Engineer: The target is a Bacillus group-specific protein: MFKKIILSSTILLGTLGITTLSFPELSLTKAEAAINDAKIQKVKVAGKDYENGTDVPAYMTGSFSMVGDKGVTYTIKQYEFNKVIGTTNVTTKGLSSPVVFSMPITEGNKYEVTYNGRVISTFVVRGH

The starting minibinder is: GLELPDADPSKKPDPEYLKEVKKEIKRLRKEDPENFHKKMVALFNEYYLKTGVPLSRAQIFAPN

Analyst: All structures and binding outcomes here are predictions from computer-built interfaces, with nothing measured.

Engineer: The first step is D6N. True or false: predicted binding is about the same as for the starting design?

Analyst: True, so D6 stays. Aspartate and asparagine both rest against target G47 from this binder loop, which suggests the charge matters little to that contact.

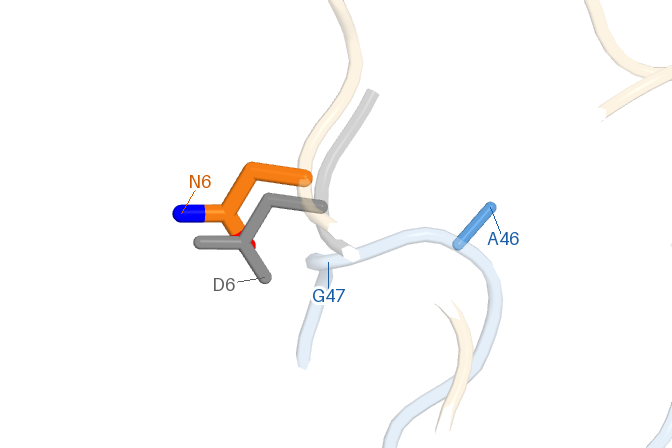
D6N is shown with the old side chain in gray, the new one in orange, and target A46 and G47 in blue. Throughout, dashed lines are the polar contacts of just the one model drawn; the description keeps to bonds found in a majority of the models.

Engineer: Is F44W positive, negative or null for predicted affinity?

Analyst: Negative, most likely. F44, on the binder's second helix, lies against target Y59. With tryptophan the binder has no reliable placement, perhaps because the larger ring lacks room.

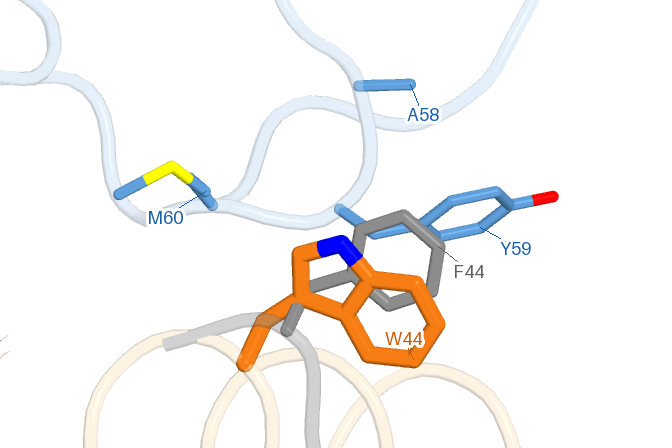
F44W is shown with target A58, Y59 and M60.

Engineer: Which way does predicted affinity move with H37R?

Analyst: Upward, and the mutation is kept. On the second helix, histidine hydrogen-bonds to target E80. Arginine forms a salt bridge with it and also reaches target Y59 and E107, so a long, positive side chain seems to suit this acidic patch. Binder A7 also gains a backbone hydrogen bond with target A46.

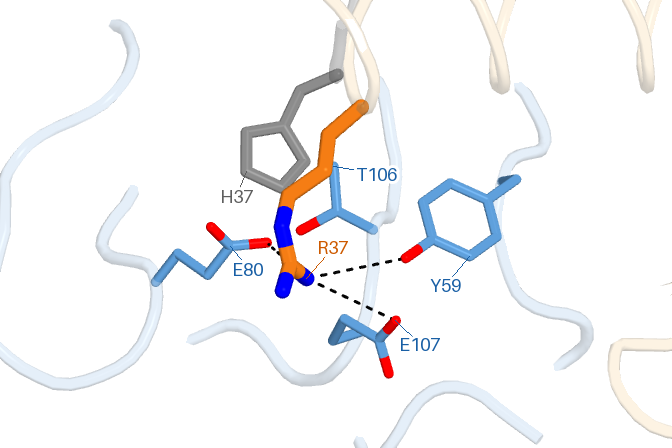
H37R is shown with target Y59, E80, T106 and E107.

Engineer: True or false: R37L is predicted to bind about as well as the best design so far?

Analyst: False; it is predicted to bind worse. Leucine still touches target Y59 but loses E107 and the E80 salt bridge, and binder A7 loses its backbone bond. A new contact between binder P54 and target M60 apparently cannot compensate, so R37 stays.

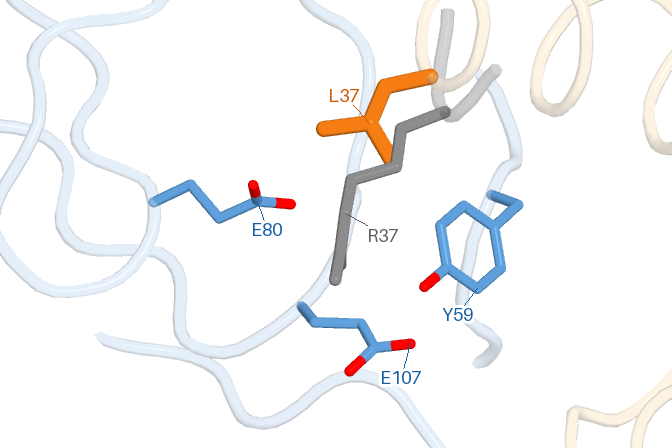
R37L is shown with target Y59, E80 and E107.

Engineer: How does P5W rate for expected affinity?

Analyst: Negative, most likely. This loop proline only grazes target A46 and G47, and the variant finds no dependable pose. Such light contacts don't explain the drop, though proline's rigidity may help shape the loop.

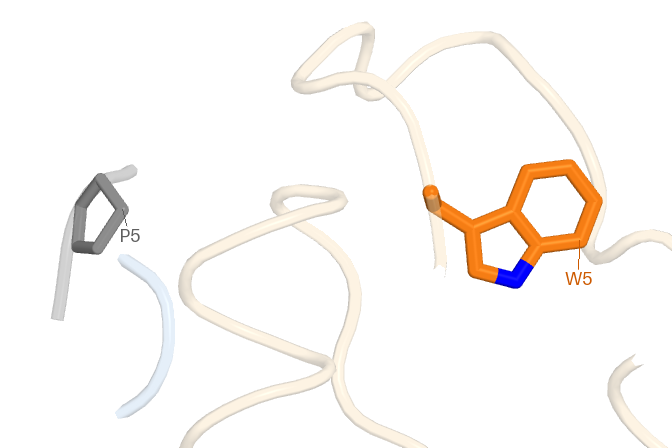
P5W is laid onto the earlier design's pose, with no target residue close enough to draw.

Engineer: Where does V41Y take modelled affinity?

Analyst: Far downward. Valine on the second helix sits against target Y59 and P104, while tyrosine leaves the binder's placement uncertain. The space probably fits a small hydrophobic group but not an aromatic ring.

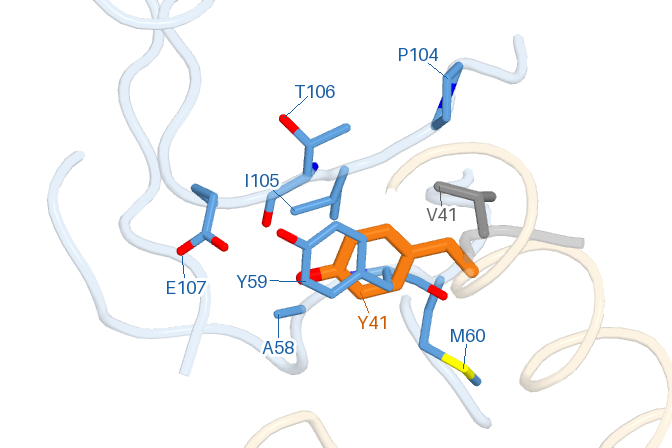
V41Y is overlaid on the earlier pose, with target residues including Y59, M60 and P104.

Engineer: L4D leaves predicted binding about equal. True or false?

Analyst: False; the prediction is far worse. Binder L4 reaches from its loop to target M60 and T61, and with aspartate no convincing complex emerges. A likely cause is a charge replacing a hydrophobic contact beside methionine.

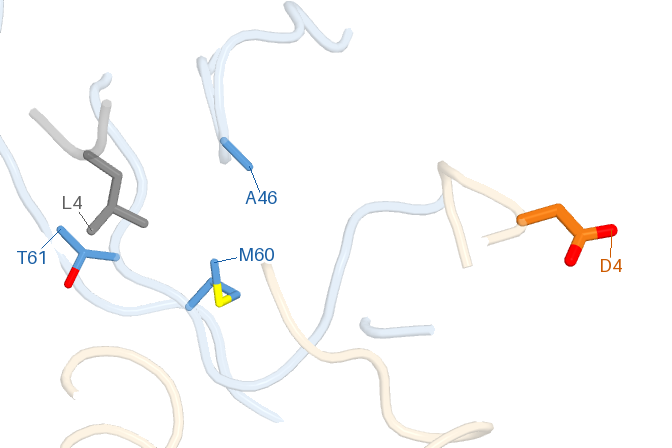
L4D is overlaid on the earlier pose, with target A46, M60 and T61.

Engineer: Rate L2Y/R37A/M40Y/N45S for predicted affinity.

Analyst: Strongly negative, most likely. Beforehand, binder L2 has a backbone hydrogen bond to target S102, R37 pairs with target E80, and M40 leans on target Y59. Binder N45 touches target M60 and hydrogen-bonds to T61. The variant has no trustworthy pose, and the blame can't be assigned to any one mutation.

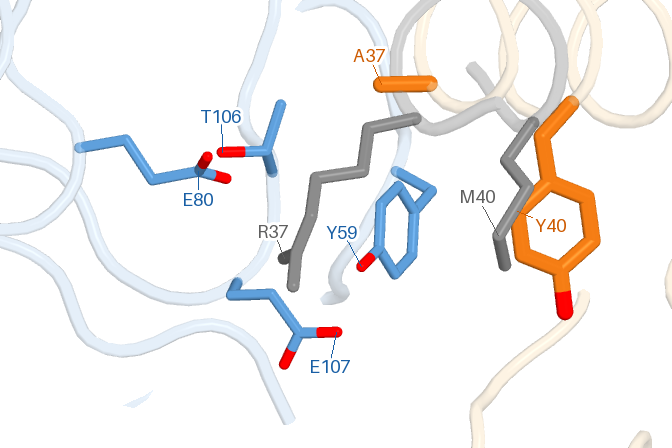
R37A and M40Y are overlaid on the earlier pose, with target Y59, E80, T106 and E107.

Engineer: Which direction does computed affinity go with L4N?

Analyst: Downward. Asparagine gives up leucine's hold on target M60 and T61, and neighbouring binder residues L2, D6 and A7 lose contacts too. New ones appear, including a salt bridge from binder E34 to target K83. Since a neutral polar residue also does poorly, position 4 seems to need hydrophobic packing.

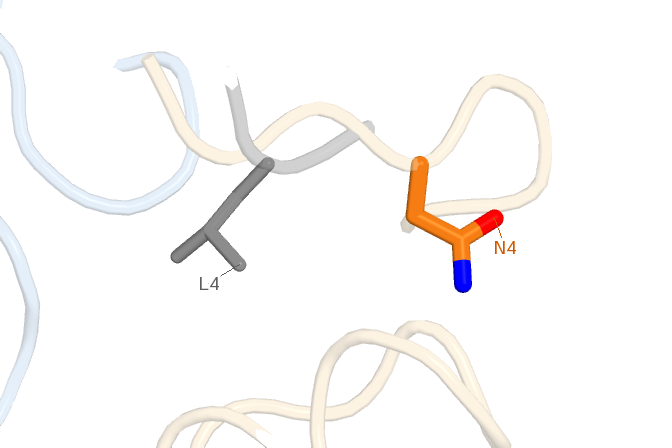
L4N is shown with the old binder laid onto the new pose and no target residue close enough to draw.

Engineer: True or false: L2N and the best design so far have similar predicted affinity?

Analyst: True, and L2 stays. Leucine's backbone hydrogen bond to target S102 gives way to a faint brush with target T61 and S102. This loop position appears more tolerant than position 4.

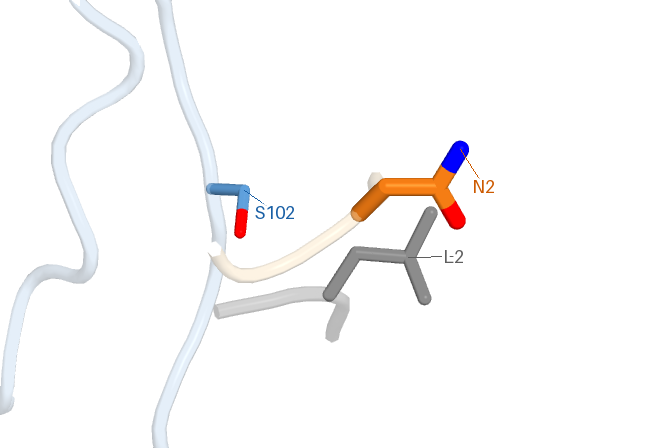
L2N is shown with target S102.

Engineer: Is the predicted effect of V41L positive, negative or null?

Analyst: Negative, most likely. Leucine keeps target Y59 and P104 and adds M60, while binder D6 gains a salt bridge with target K44. Those contacts don't account for the decline, but as with tyrosine, the side chain may be too large.

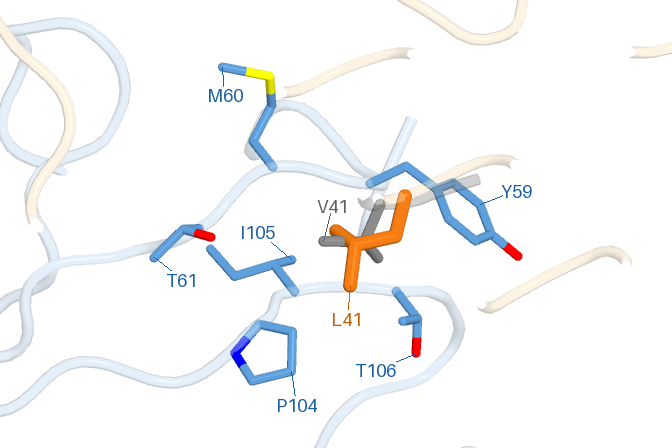
V41L is shown with target residues including Y59, M60 and P104.

Engineer: Which way does N45F move expected affinity?

Analyst: Sharply downward. From the second helix, N45 touches target M60 and hydrogen-bonds to both the backbone and side chain of target T61. Phenylalanine's bulky ring can make neither bond, which may be why the variant has no settled pose.

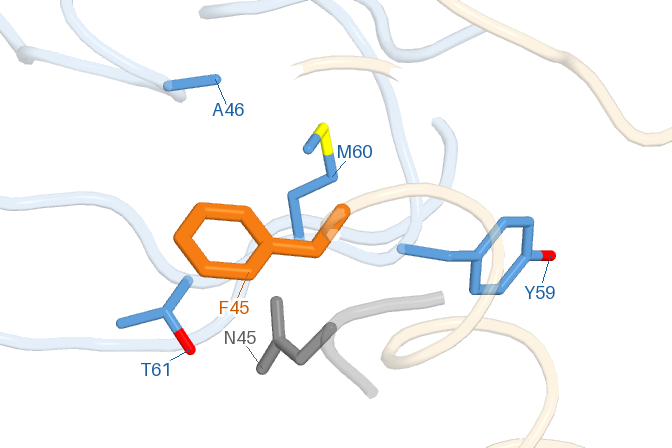
N45F is shown with target A46, Y59, M60 and T61.

Engineer: F44T makes little difference to predicted binding. True or false?

Analyst: False; it is predicted to bind better and is carried forward. Threonine keeps the contact with target Y59 and adds a hydrogen bond to its backbone. Elsewhere, binder D6 pairs with target K44 and binder V41 reaches target M60, though binder R37 and R57 lose some packing. Taken with F44W, this suggests a small hydrogen-bonding group serves better than a large ring.

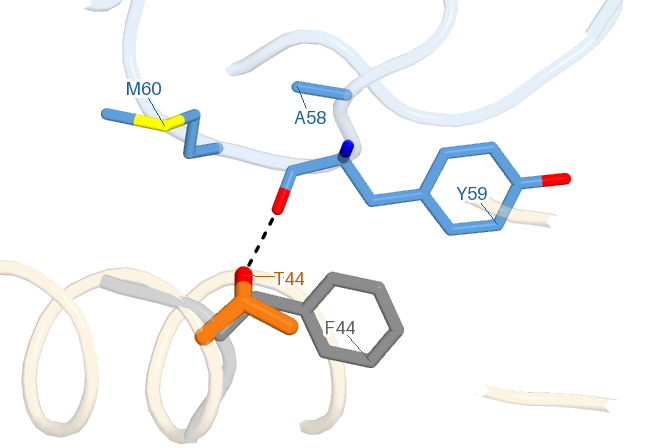
F44T is shown with target A58, Y59 and M60.

Engineer: Rate L55V for modelled affinity.

Analyst: Null, most likely, so L55 stays. In this loop, leucine skims target P57, A58 and Y59, and valine skims target A58 and M60. Some contacts shift elsewhere, but there seems to be little side-chain packing here to lose.

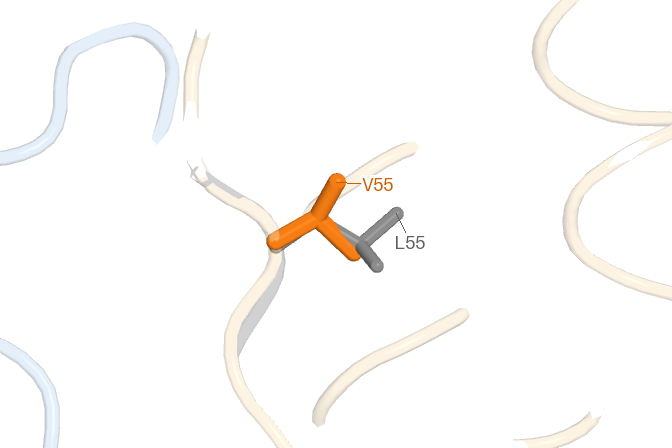
L55V is shown with no target residue close enough to draw.

Engineer: Where does predicted affinity go with A7P?

Analyst: Upward, making this the best design so far. Proline, which has no backbone NH, loses alanine's hydrogen bond with target A46 but still rests against that residue. Binder E3 and L4 gain contacts with target S63 and T61 respectively, while binder D6 and R57 shed contacts. Proline may stiffen the loop in a useful shape.

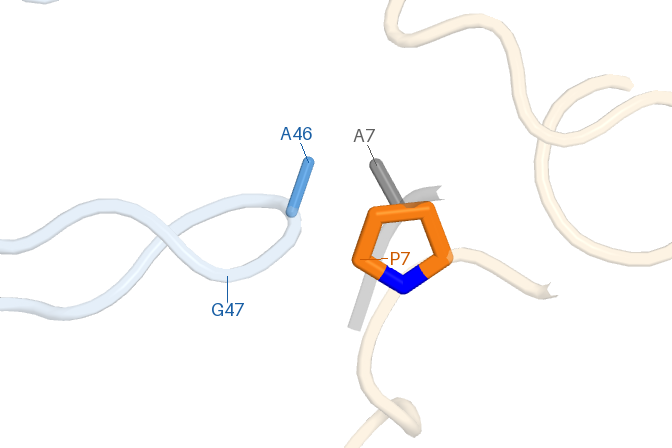
A7P is shown with target A46 and G47.

Engineer: True or false: G1L/N35G/N45D/R57S leaves predicted binding about level?

Analyst: False; the prediction improves, and all four mutations are kept. Binder D45 preserves the hydrogen bonds to target T61 and adds packing against it and M60. On the third helix, S57 trades arginine's salt bridge with target E107 for contacts with target Y59 and H128, including a backbone hydrogen bond to H128. Binder position 1 still only grazes target S102, and position 35 still makes no lasting contact. No single mutation can take the credit.

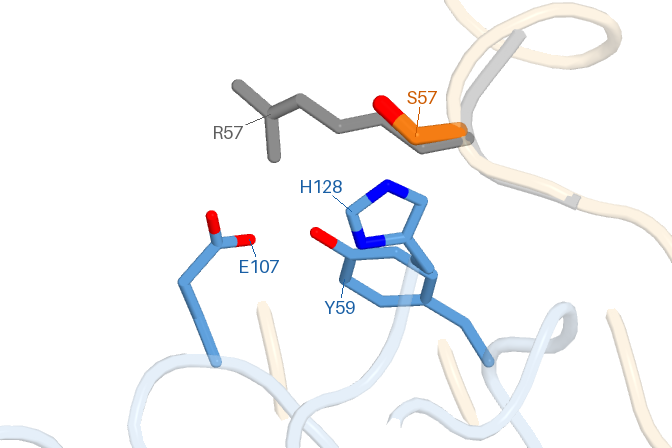
R57S is shown with target Y59, E107 and H128.

Engineer: How does D45F rate for computed affinity?

Analyst: Strongly negative, most likely. The aspartate that bonds to target T61 and touches M60 is gone, and the binder has no reliable placement. This echoes N45F and points to a need for a compact polar group.

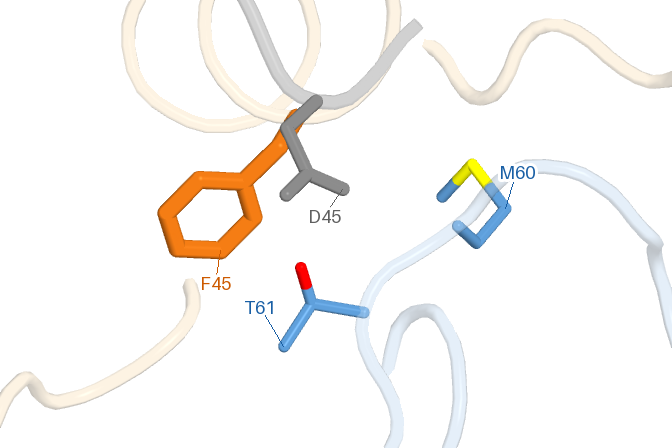
D45F is shown with target M60 and T61.

Engineer: Which way does predicted affinity move with L55A?

Analyst: Downward. In the best design so far, L55 shares a backbone hydrogen bond with target Y59, whereas alanine merely brushes target A58. Binder I60 also loses target Y59, and binder L2 and E3 lose contacts. Valine was tolerated in an earlier design, so some hydrophobic bulk may help position this loop.

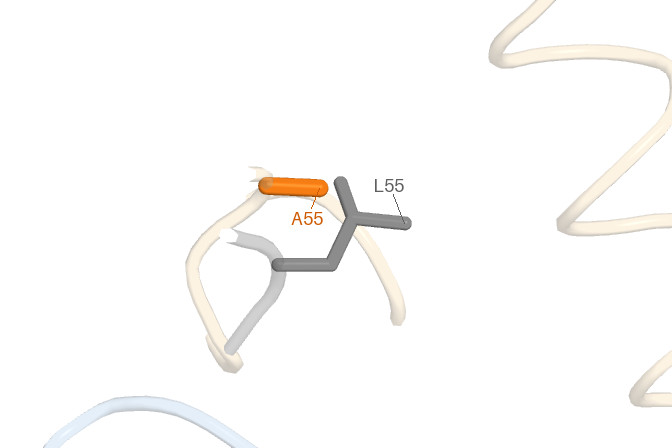
L55A is shown with no target residue close enough to draw.

Engineer: V41F is predicted to bind about as well as the best design so far. True or false?

Analyst: False; the prediction is far worse. Valine touches target M60 and P104, and phenylalanine extends to target Y59, I105 and T106 as well. However, binder R37 loses target T106, and binder K38 loses its packing and hydrogen bond with target I85. The ring plausibly pushes the helix out of place.

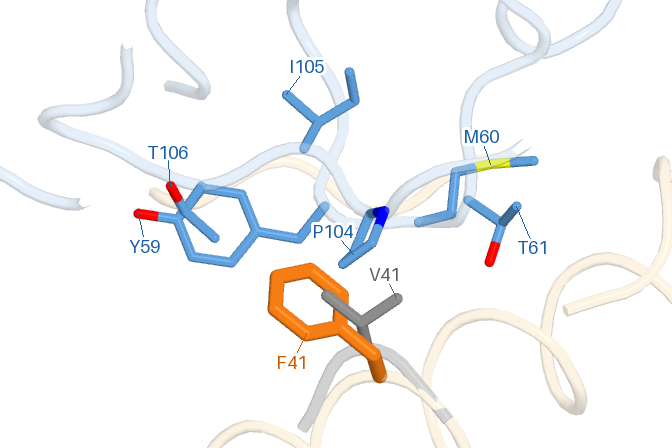
V41F is shown with target residues including Y59, M60, P104, I105 and T106.

Engineer: Which design comes out best overall?

Analyst: The one carrying G1L/A7P/N35G/H37R/F44T/N45D/R57S. Its interface is confidently modelled, and it is predicted to bind far better than the start: LLELPDPDPSKKPDPEYLKEVKKEIKRLRKEDPEGFRKKMVALTDEYYLKTGVPLSSAQIFAPN

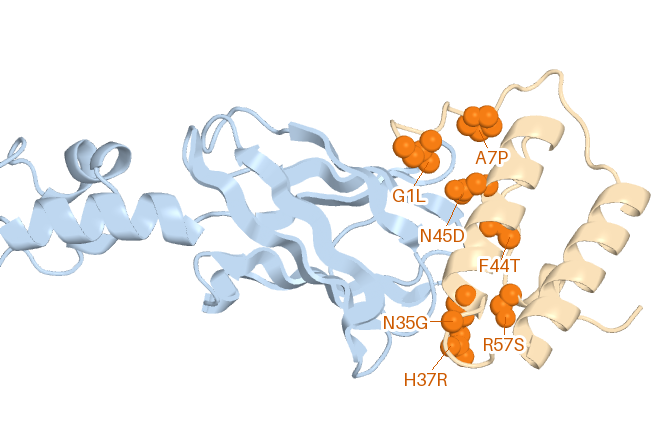
The final complex has the target in pale blue, the binder in pale orange, and side chains that differ from the start as orange spheres.

Engineer: What does this target want from a binder?

Analyst: The predictions favor a helix fitted closely against target Y59, M60, T61 and P104. On that helix, they favor a small hydrophobic valine at 41, threonine at 44 to bond with the backbone of target Y59, and aspartate or asparagine at 45 to bond with target T61. Arginine at 37 supplies a positive partner for target E80.

In the binder's loops, they favor hydrophobic leucine at 4, proline at 5 and 7, and more bulk than alanine at 55. They disfavor polar replacements at 4, leucine at 37, larger side chains at 41, and aromatic rings at 44 or 45.